# Designing a minibinder for a YbaB/EbfC family protein

Our target is a YbaB/EbfC DNA-binding family protein.

Target sequence: MTDATDAALTELLARQRQLMEQAKVRIQAVEAEAETTDRLVRVRVNASGALLDVTLGPGTERLSRNQLGEMITRTAQRATRRAADRVAAELDELDTAQQRLLEIIESINPSTASIVRPAPHYPQVRQNPGDHDAAQPF

Starting binder: NRTARLQRRWAELEAAHNIRAAGRLNARTQIIYLEALAEALRRQGTRDTRTLYRVAREQIEAWESLLDV

In silico complex, binder last:
């Protein structure tokens, strides 16, 4: 491997470390909220899905306790799904960046091409592969 | 990844209760792959593979730091 190749890999690694650290900070800071269309309930959650805040607007006093509880629960579930989507977007960006690094490694050392990269497990469901940013060699 | 956006939508229903568990699962999957890559590079043991081995090891450490998320 040449000195110029070593310098390029060192720079790429530094960028990867920076991307990973930035993503960690953003994931740790994820919050999301949801609100009913009539603004009776707004819920905010953190990255773990824990409730940070529940805000009740004018008109909630006309709801039964069961109705309000159900409305809060549904709104919290929507907020949690939005938080999960933001985390998934961060992980998808990291997977894309790592795929580029692995492609460079394979171009330098083709014998590594036989090692199959596992599919990401976060948001994995029984699904056909369709769209494709990652997991493909050159 | 061709279906990555659709897969994210489906997985929202599965991940709604445990966002950190999804991040940990992804990190562990990447670590397993990178450890296999690092071992293959170590076994080759050439000058050209030493730098690539270091890169793989540092990526493992980066993913390990995400296990707390």
């Amino acid at each position: 491997m040449t000195d110029a190749t070593d310098a390029a890999l060192t720079e790429l690694l530094a960028r990867q470390r920076q991307l990973m650290e930035q993503a960690k900070v953003r994931i740790q800071a994820v919050e999301a909220e949801a609100e009913t269309t009539d603004r009776l309930v707004r819920v905010r959650v953190n990255a773990s899905g824990a409730l940070l805040d529940v805000t009740l607007g004018p008109g909630t006093e006309r709801l039964s306790r069961n109705q309000l509880g159900e409305m809060i629960t549904r709104t919290a579930q929507r907020a949690t799904r939005r938080a999960a989507d933001r985390v998934a977007a961060e992980l998808d960006e990291l997977d894309t960046a790592q795929q580029r690094l692995l492609e460079i490694i394979e171009s330098i050392n083709p014998s590594t091409a036989s090692i199959v990269r596992p599919a990401p497990h976060y948001p994995q469901v029984r699904q056909n592969p369709g769209d494709h940013d990652a997991a493909q060699p050159f | 990844n061709r279906t990555a956006r659709l897969q994210r939508r489906w997985a929202e229903l599965e991940a709604a209760h445990n966002i950190r568990a999804a991040g940990r699962l992804n990190a562990r999957t990447q670590i397993i792959y990178l450890e296999a890559l690092a071992e293959a590079l170590r076994r080759q043991g050439t000058r050209d593979t030493r730098t690539l081995y270091r890169v793989a090891r540092e990526q493992i450490e980066a993913w390990e730091s995400l296990l707390d998320v």

Every structure and binding outcome here comes from computation, and nothing has been measured.

## Along the target's C-terminal stretch

Round 1 combines L37F, R47P and E58M. The binder's L37 rests on target T112 and I115, its R47 has no lasting partner, and its E58 touches target L13 and forms a salt bridge with R17. In this variant, the binder's predicted hold is far weaker. No reliable pose emerges. Proline may disturb the third helix, but crowding at position 37 or the missing salt bridge could also be responsible.

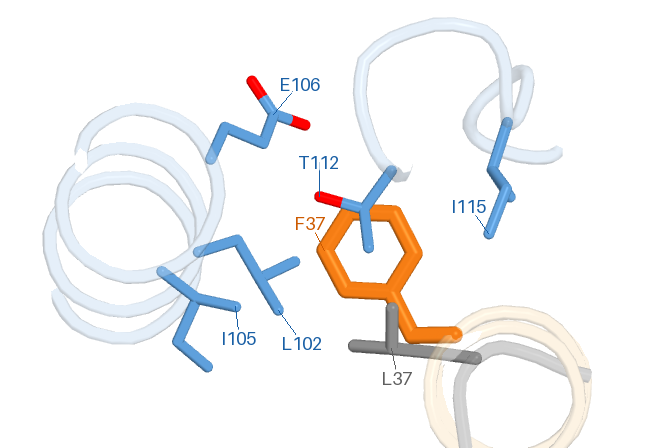
L37F, with the old side chain gray, the new one orange, and target residues including T112 and I115 blue. These views use one predicted model apiece and draw its polar contacts as dashes; some don't hold up in repeat predictions, and the text doesn't count them.

Round 2 tries L6M, H17E and L41E. The binder's L6 makes no consistent contact, its H17 grazes target S48, and its L41 leans on target T112. Should these substitutions be adopted, we expect the target to be held far more weakly. The binder cannot be placed with confidence. A charge at the greasy position 41 is one plausible cause.

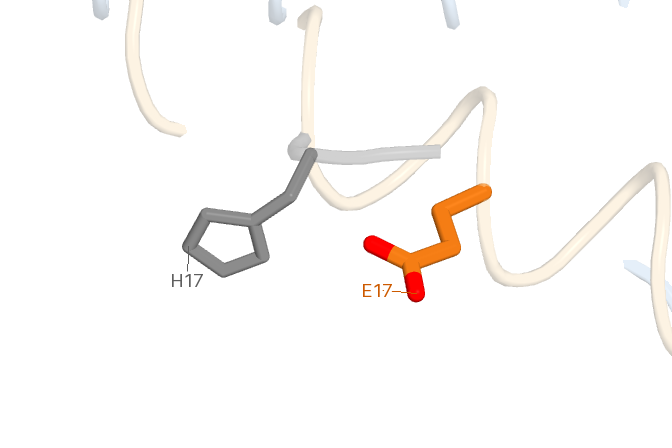
H17E, with the variant laid onto the earlier design's pose and no target residue near enough to draw.

Round 3 is N26H, in the second helix, where the asparagine hydrogen-bonds to target D95 and touches Y122. For predicted binding, N26H is highly beneficial, and it enters the baseline, our best design so far. Histidine keeps both partners and adds target L91 and H121. The pose shifts, bringing the binder's first helix against those same added residues. The ring probably helps by supplying a flat packing surface while preserving the hydrogen bond.

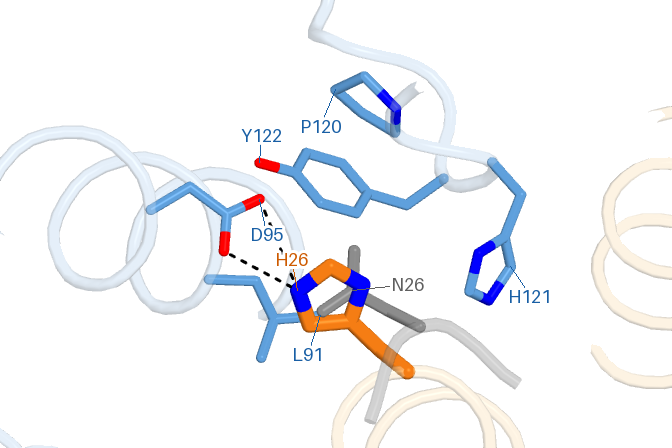
N26H among target L91, D95, H121 and Y122.

## The third helix and its neighbors

Round 4 makes D48M. The aspartate hydrogen-bonds to the backbone of target M1 and lies against M1 and I108. The computed verdict: a large loss. Methionine keeps the packing but loses the hydrogen bond, and the binder shifts, its first helix leaving target H121. Nonpolar contact alone seems insufficient here.

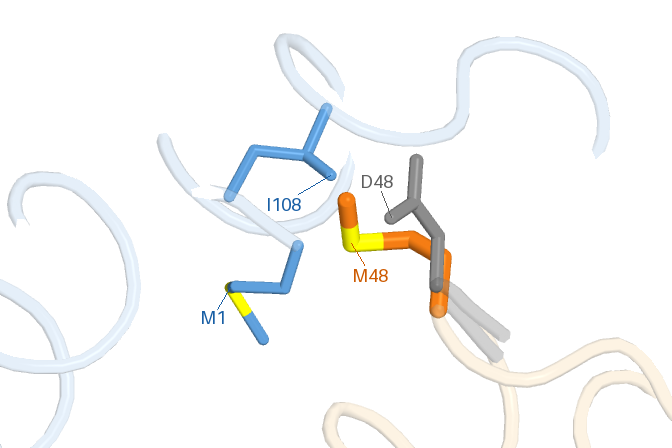
D48M beside target M1 and I108.

Round 5 is W63S. This tryptophan nestles against target M20, L94 and Q98, and hydrogen-bonds to Q98. The modeling suggests that W63S greatly loosens binding relative to the baseline. There is no dependable pose, but serine is presumably too small to bridge the target helices as the indole does.

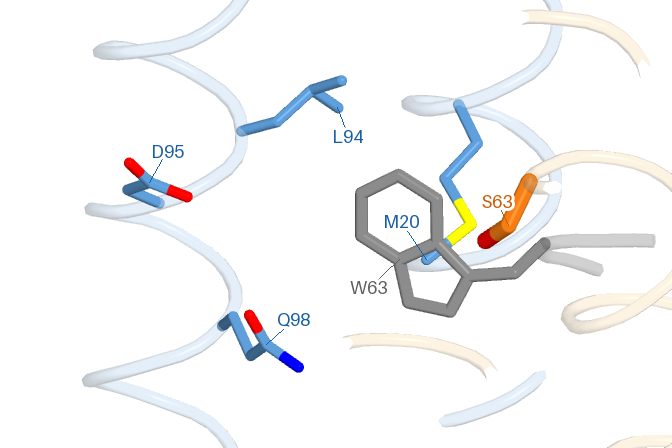
W63S with target M20, L94, D95 and Q98.

Round 6 brings L6A, L37D and T49N. The binder's L6 now touches target H121, its L37 covers target T112 and I115, and its T49 skims target N109. Honestly, this mutant looks like a step backward in the prediction. Binder N49 gains a hydrogen bond to target N109, but the pose moves, A6 has no regular partner, and D37 only brushes target L102 and T112. A carboxylate probably suits that largely nonpolar patch poorly, though its effect is not isolated.

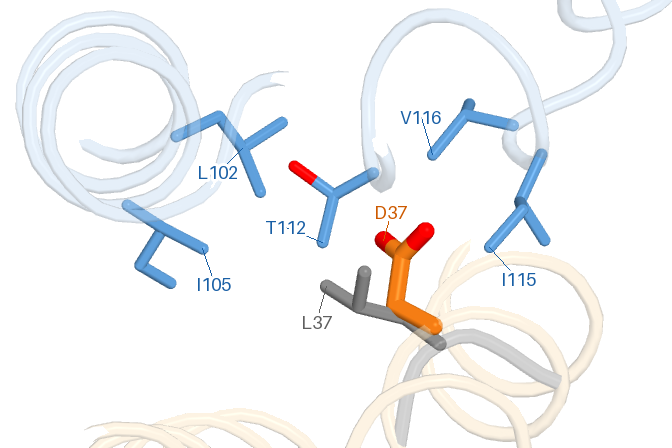
L37D near target L102, T112 and I115.

Round 7 changes that lightly engaged threonine alone, with T49S. In this variant, the predicted hold is about unchanged, and the baseline keeps threonine. Serine skims target N109 just as faintly, so the methyl group seems to contribute little.

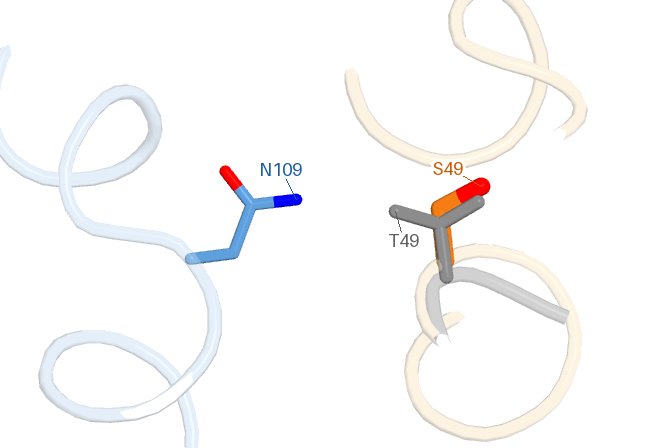
T49S next to target N109.

Round 8 combines E14M, L34N and L66N. Binder E14 forms a salt bridge with target R81 and touches A84, binder L34 grazes target Q98 and L102, and binder L66 rests on target M20 and K24. Should this set be adopted, the predicted grip will be far weaker. No trustworthy pose remains. Losing the charge pair could matter, as could replacing leucines with polar asparagines that favor helices less.

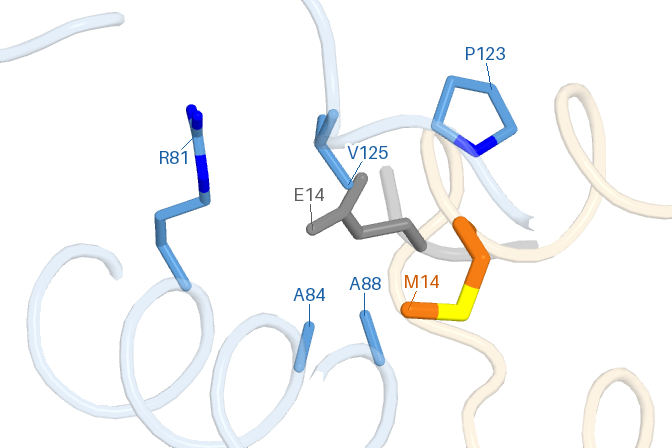
E14M near target R81, A84 and P123.

Round 9 is L52I, at a leucine lying against target I105 and I108. For modeled binding, L52I is harmful. Isoleucine retains those partners and adds target N109, so the local contacts do not explain the result. Perhaps its branching near the backbone fits less comfortably: the pose shifts, and some first-helix contacts disappear.

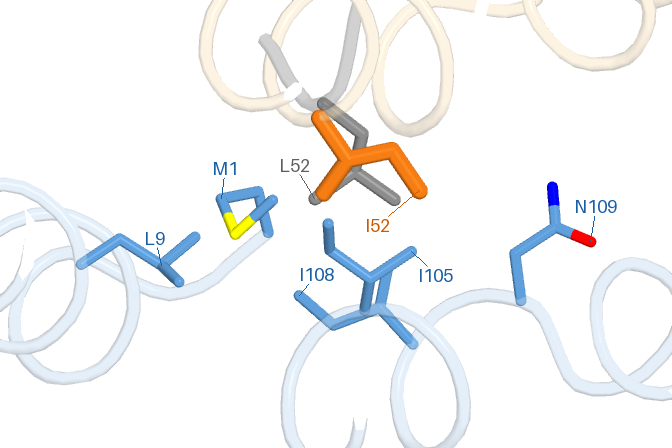
L52I among target I105, I108 and N109.

## Around the target's A47 loop

Round 10 tries I19W, D48T and L52V. Binder I19 shares a backbone hydrogen bond with target A47 and sits against A47, A84 and V87. Binder D48, remember, bonds to target M1, and binder L52 meets target I105 and I108. The predicted verdict: a loss. The tryptophan keeps its position's contacts and adds target P123, and valine keeps the leucine's partners, but threonine lets go of M1. That echoes D48M and makes the missing hydrogen bond a reasonable suspect, although we cannot separate these substitutions.

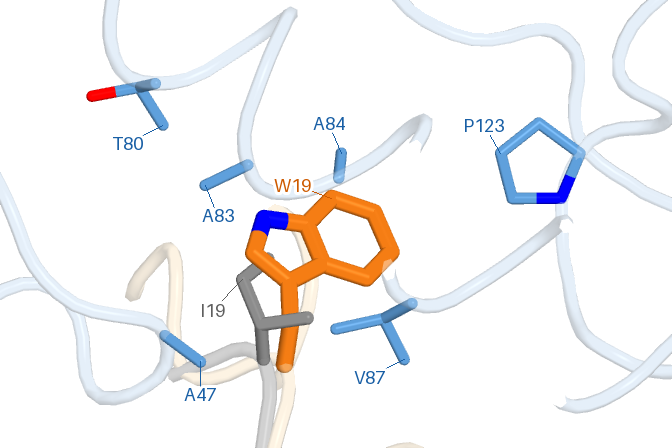
I19W with target A47, A84, V87 and P123.

Round 11 makes Q7I, N18E and I19V. Binder Q7 touches target H121, while binder N18 just reaches target A47, beside the I19 contacts we have described. The modeled complex suggests that this combination binds much more loosely than the baseline. In a shifted pose, I7 has no stable partner, E18 merely brushes target Q124, and V19 lacks both the contact with target V87 and the backbone bond. Valine may be too short to seat this corner, though the other changes could contribute.

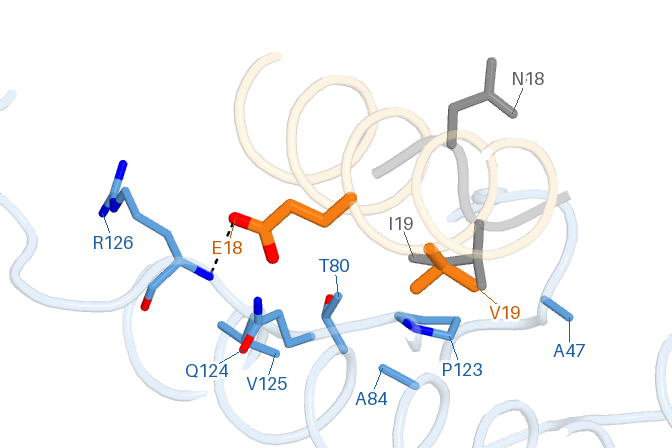
I19V and N18E near target A47, A84 and Q124.

## The target's I115 loop and Q98

Round 12 is Y33T. The tyrosine spreads across target L102 and the loop from I115 through P118. Frankly, the predicted mutant looks like a big step backward. Threonine makes only glancing contact with target I115, and the binder repositions. A small side chain apparently cannot cover so broad a surface.

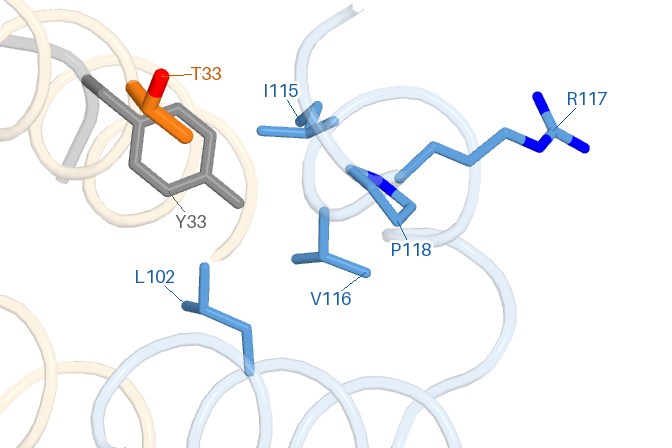
Y33T facing target L102 and I115 through P118.

Round 13 replaces the same tyrosine, with the same partners, by way of Y33F. In this variant, the computed hold is essentially unchanged, and tyrosine stays in the baseline. Phenylalanine preserves all of that packing, which suggests that the ring matters much more than the hydroxyl. Notice that the binder's first helix also loses contacts with target H121 and L91 at no evident cost, so such losses are a weak explanation elsewhere.

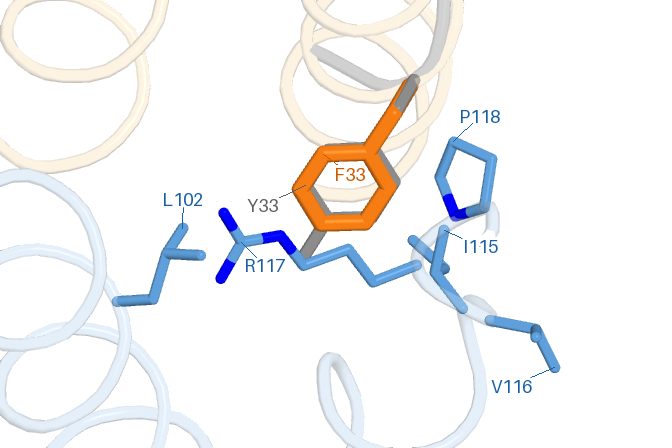
Y33F facing target L102 and I115 through P118.

Round 14 is Q59R. This third-helix glutamine touches target Q16, Q98 and L101, and hydrogen-bonds to Q98. Should Q59R be adopted, the target is predicted to be held far more weakly. Arginine retains only L101. The site likely prefers a neutral amide, able to donate and accept hydrogen bonds, to a longer, charged group.

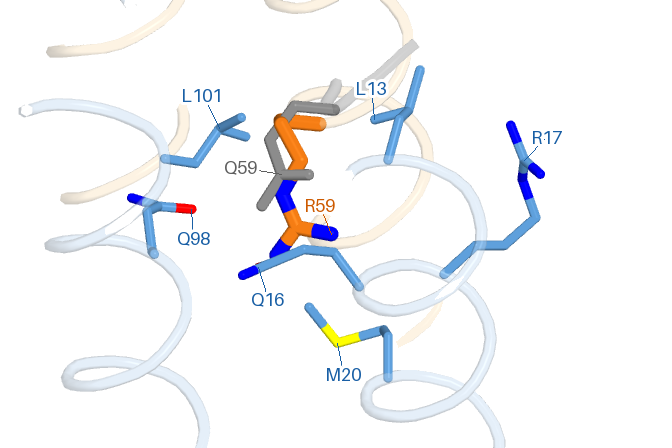
Q59R among target Q16, Q98 and L101.

Round 15 combines N18Y, Q30I and T51I. Binder N18 grazes target A47, binder Q30 hydrogen-bonds to target Q98, and binder T51 rests on target M1. For predicted binding, the combination is very harmful. The pose moves, the tyrosine finds target P123, and I51 stays on M1, but I30 cannot make the side-chain hydrogen bond. Losing a partner for Q98 would fit what we see with W63S and Q59R, although Q30I is not tested alone.

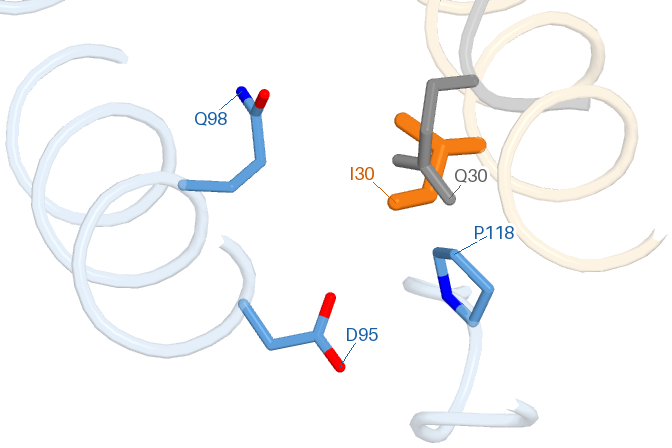
Q30I near target D95, Q98 and P118.

## The edges of the interface

Round 16 brings T3Y, H17G and S65I. Binder T3 touches target A119. Binder H17 shares a backbone hydrogen bond with target G49, and both touches and bonds to T80. Binder S65 makes a backbone hydrogen bond to target K24. The computed verdict: a gain, and all three substitutions join the baseline.

The tyrosine lies along target V116, R117 and P118 and bonds to the V116 backbone. Glycine gives up T80 but keeps the bond to G49, and isoleucine settles against target M20, E21 and K24. Binder Y33 also gains a hydrogen bond to target R117. Broader packing near both ends of the binder may help, as may a more accommodating loop, but no single substitution can take the credit.

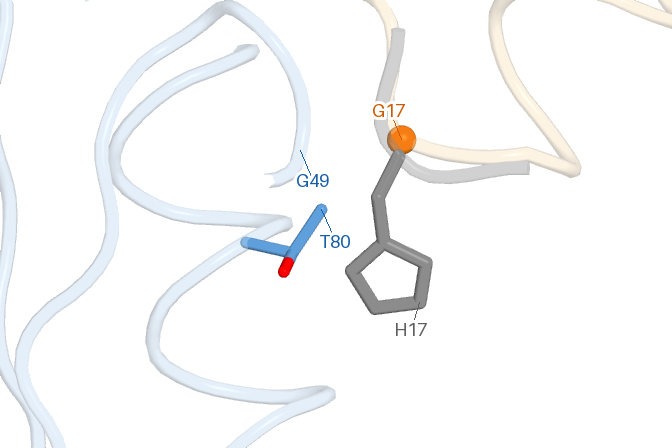
H17G beside target G49 and T80.

## What this target wants

The best design of the series carries T3Y, H17G, N26H and S65I. It ranks far above the start, with a confidently predicted interface.

Its sequence: NRYARLQRRWAELEAAGNIRAAGRLHARTQIIYLEALAEALRRQGTRDTRTLYRVAREQIEAWEILLDV

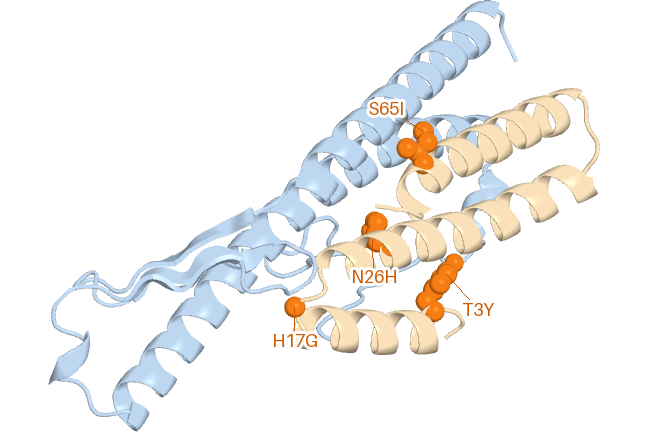
The whole final complex, with the target pale blue, the binder pale orange, and side chains that differ from the start as orange spheres.

The predictions favor rings at the binder's central positions: histidine at 26 for target L91, D95 and H121, tyrosine or phenylalanine at 33 for the target's I115 loop, and tryptophan at 63 for target M20, L94 and Q98. They also favor specific polar partners, with aspartate at 48 for the backbone of target M1, and glutamine at 59, and probably 30, for target Q98. Leucine is preferred at 52, while 49 accepts serine or threonine.

With less certainty, because the evidence comes from combined substitutions, they favor isoleucine at 19 and 65, leucine at 37, 41 and 66, tyrosine at 3 and glycine at 17. They disfavor shrinking the aromatic anchors and trading hydrogen-bonding side chains at 48 and 59 for longer ones that lose the bond, and they probably disfavor putting charges on the nonpolar face of the second helix.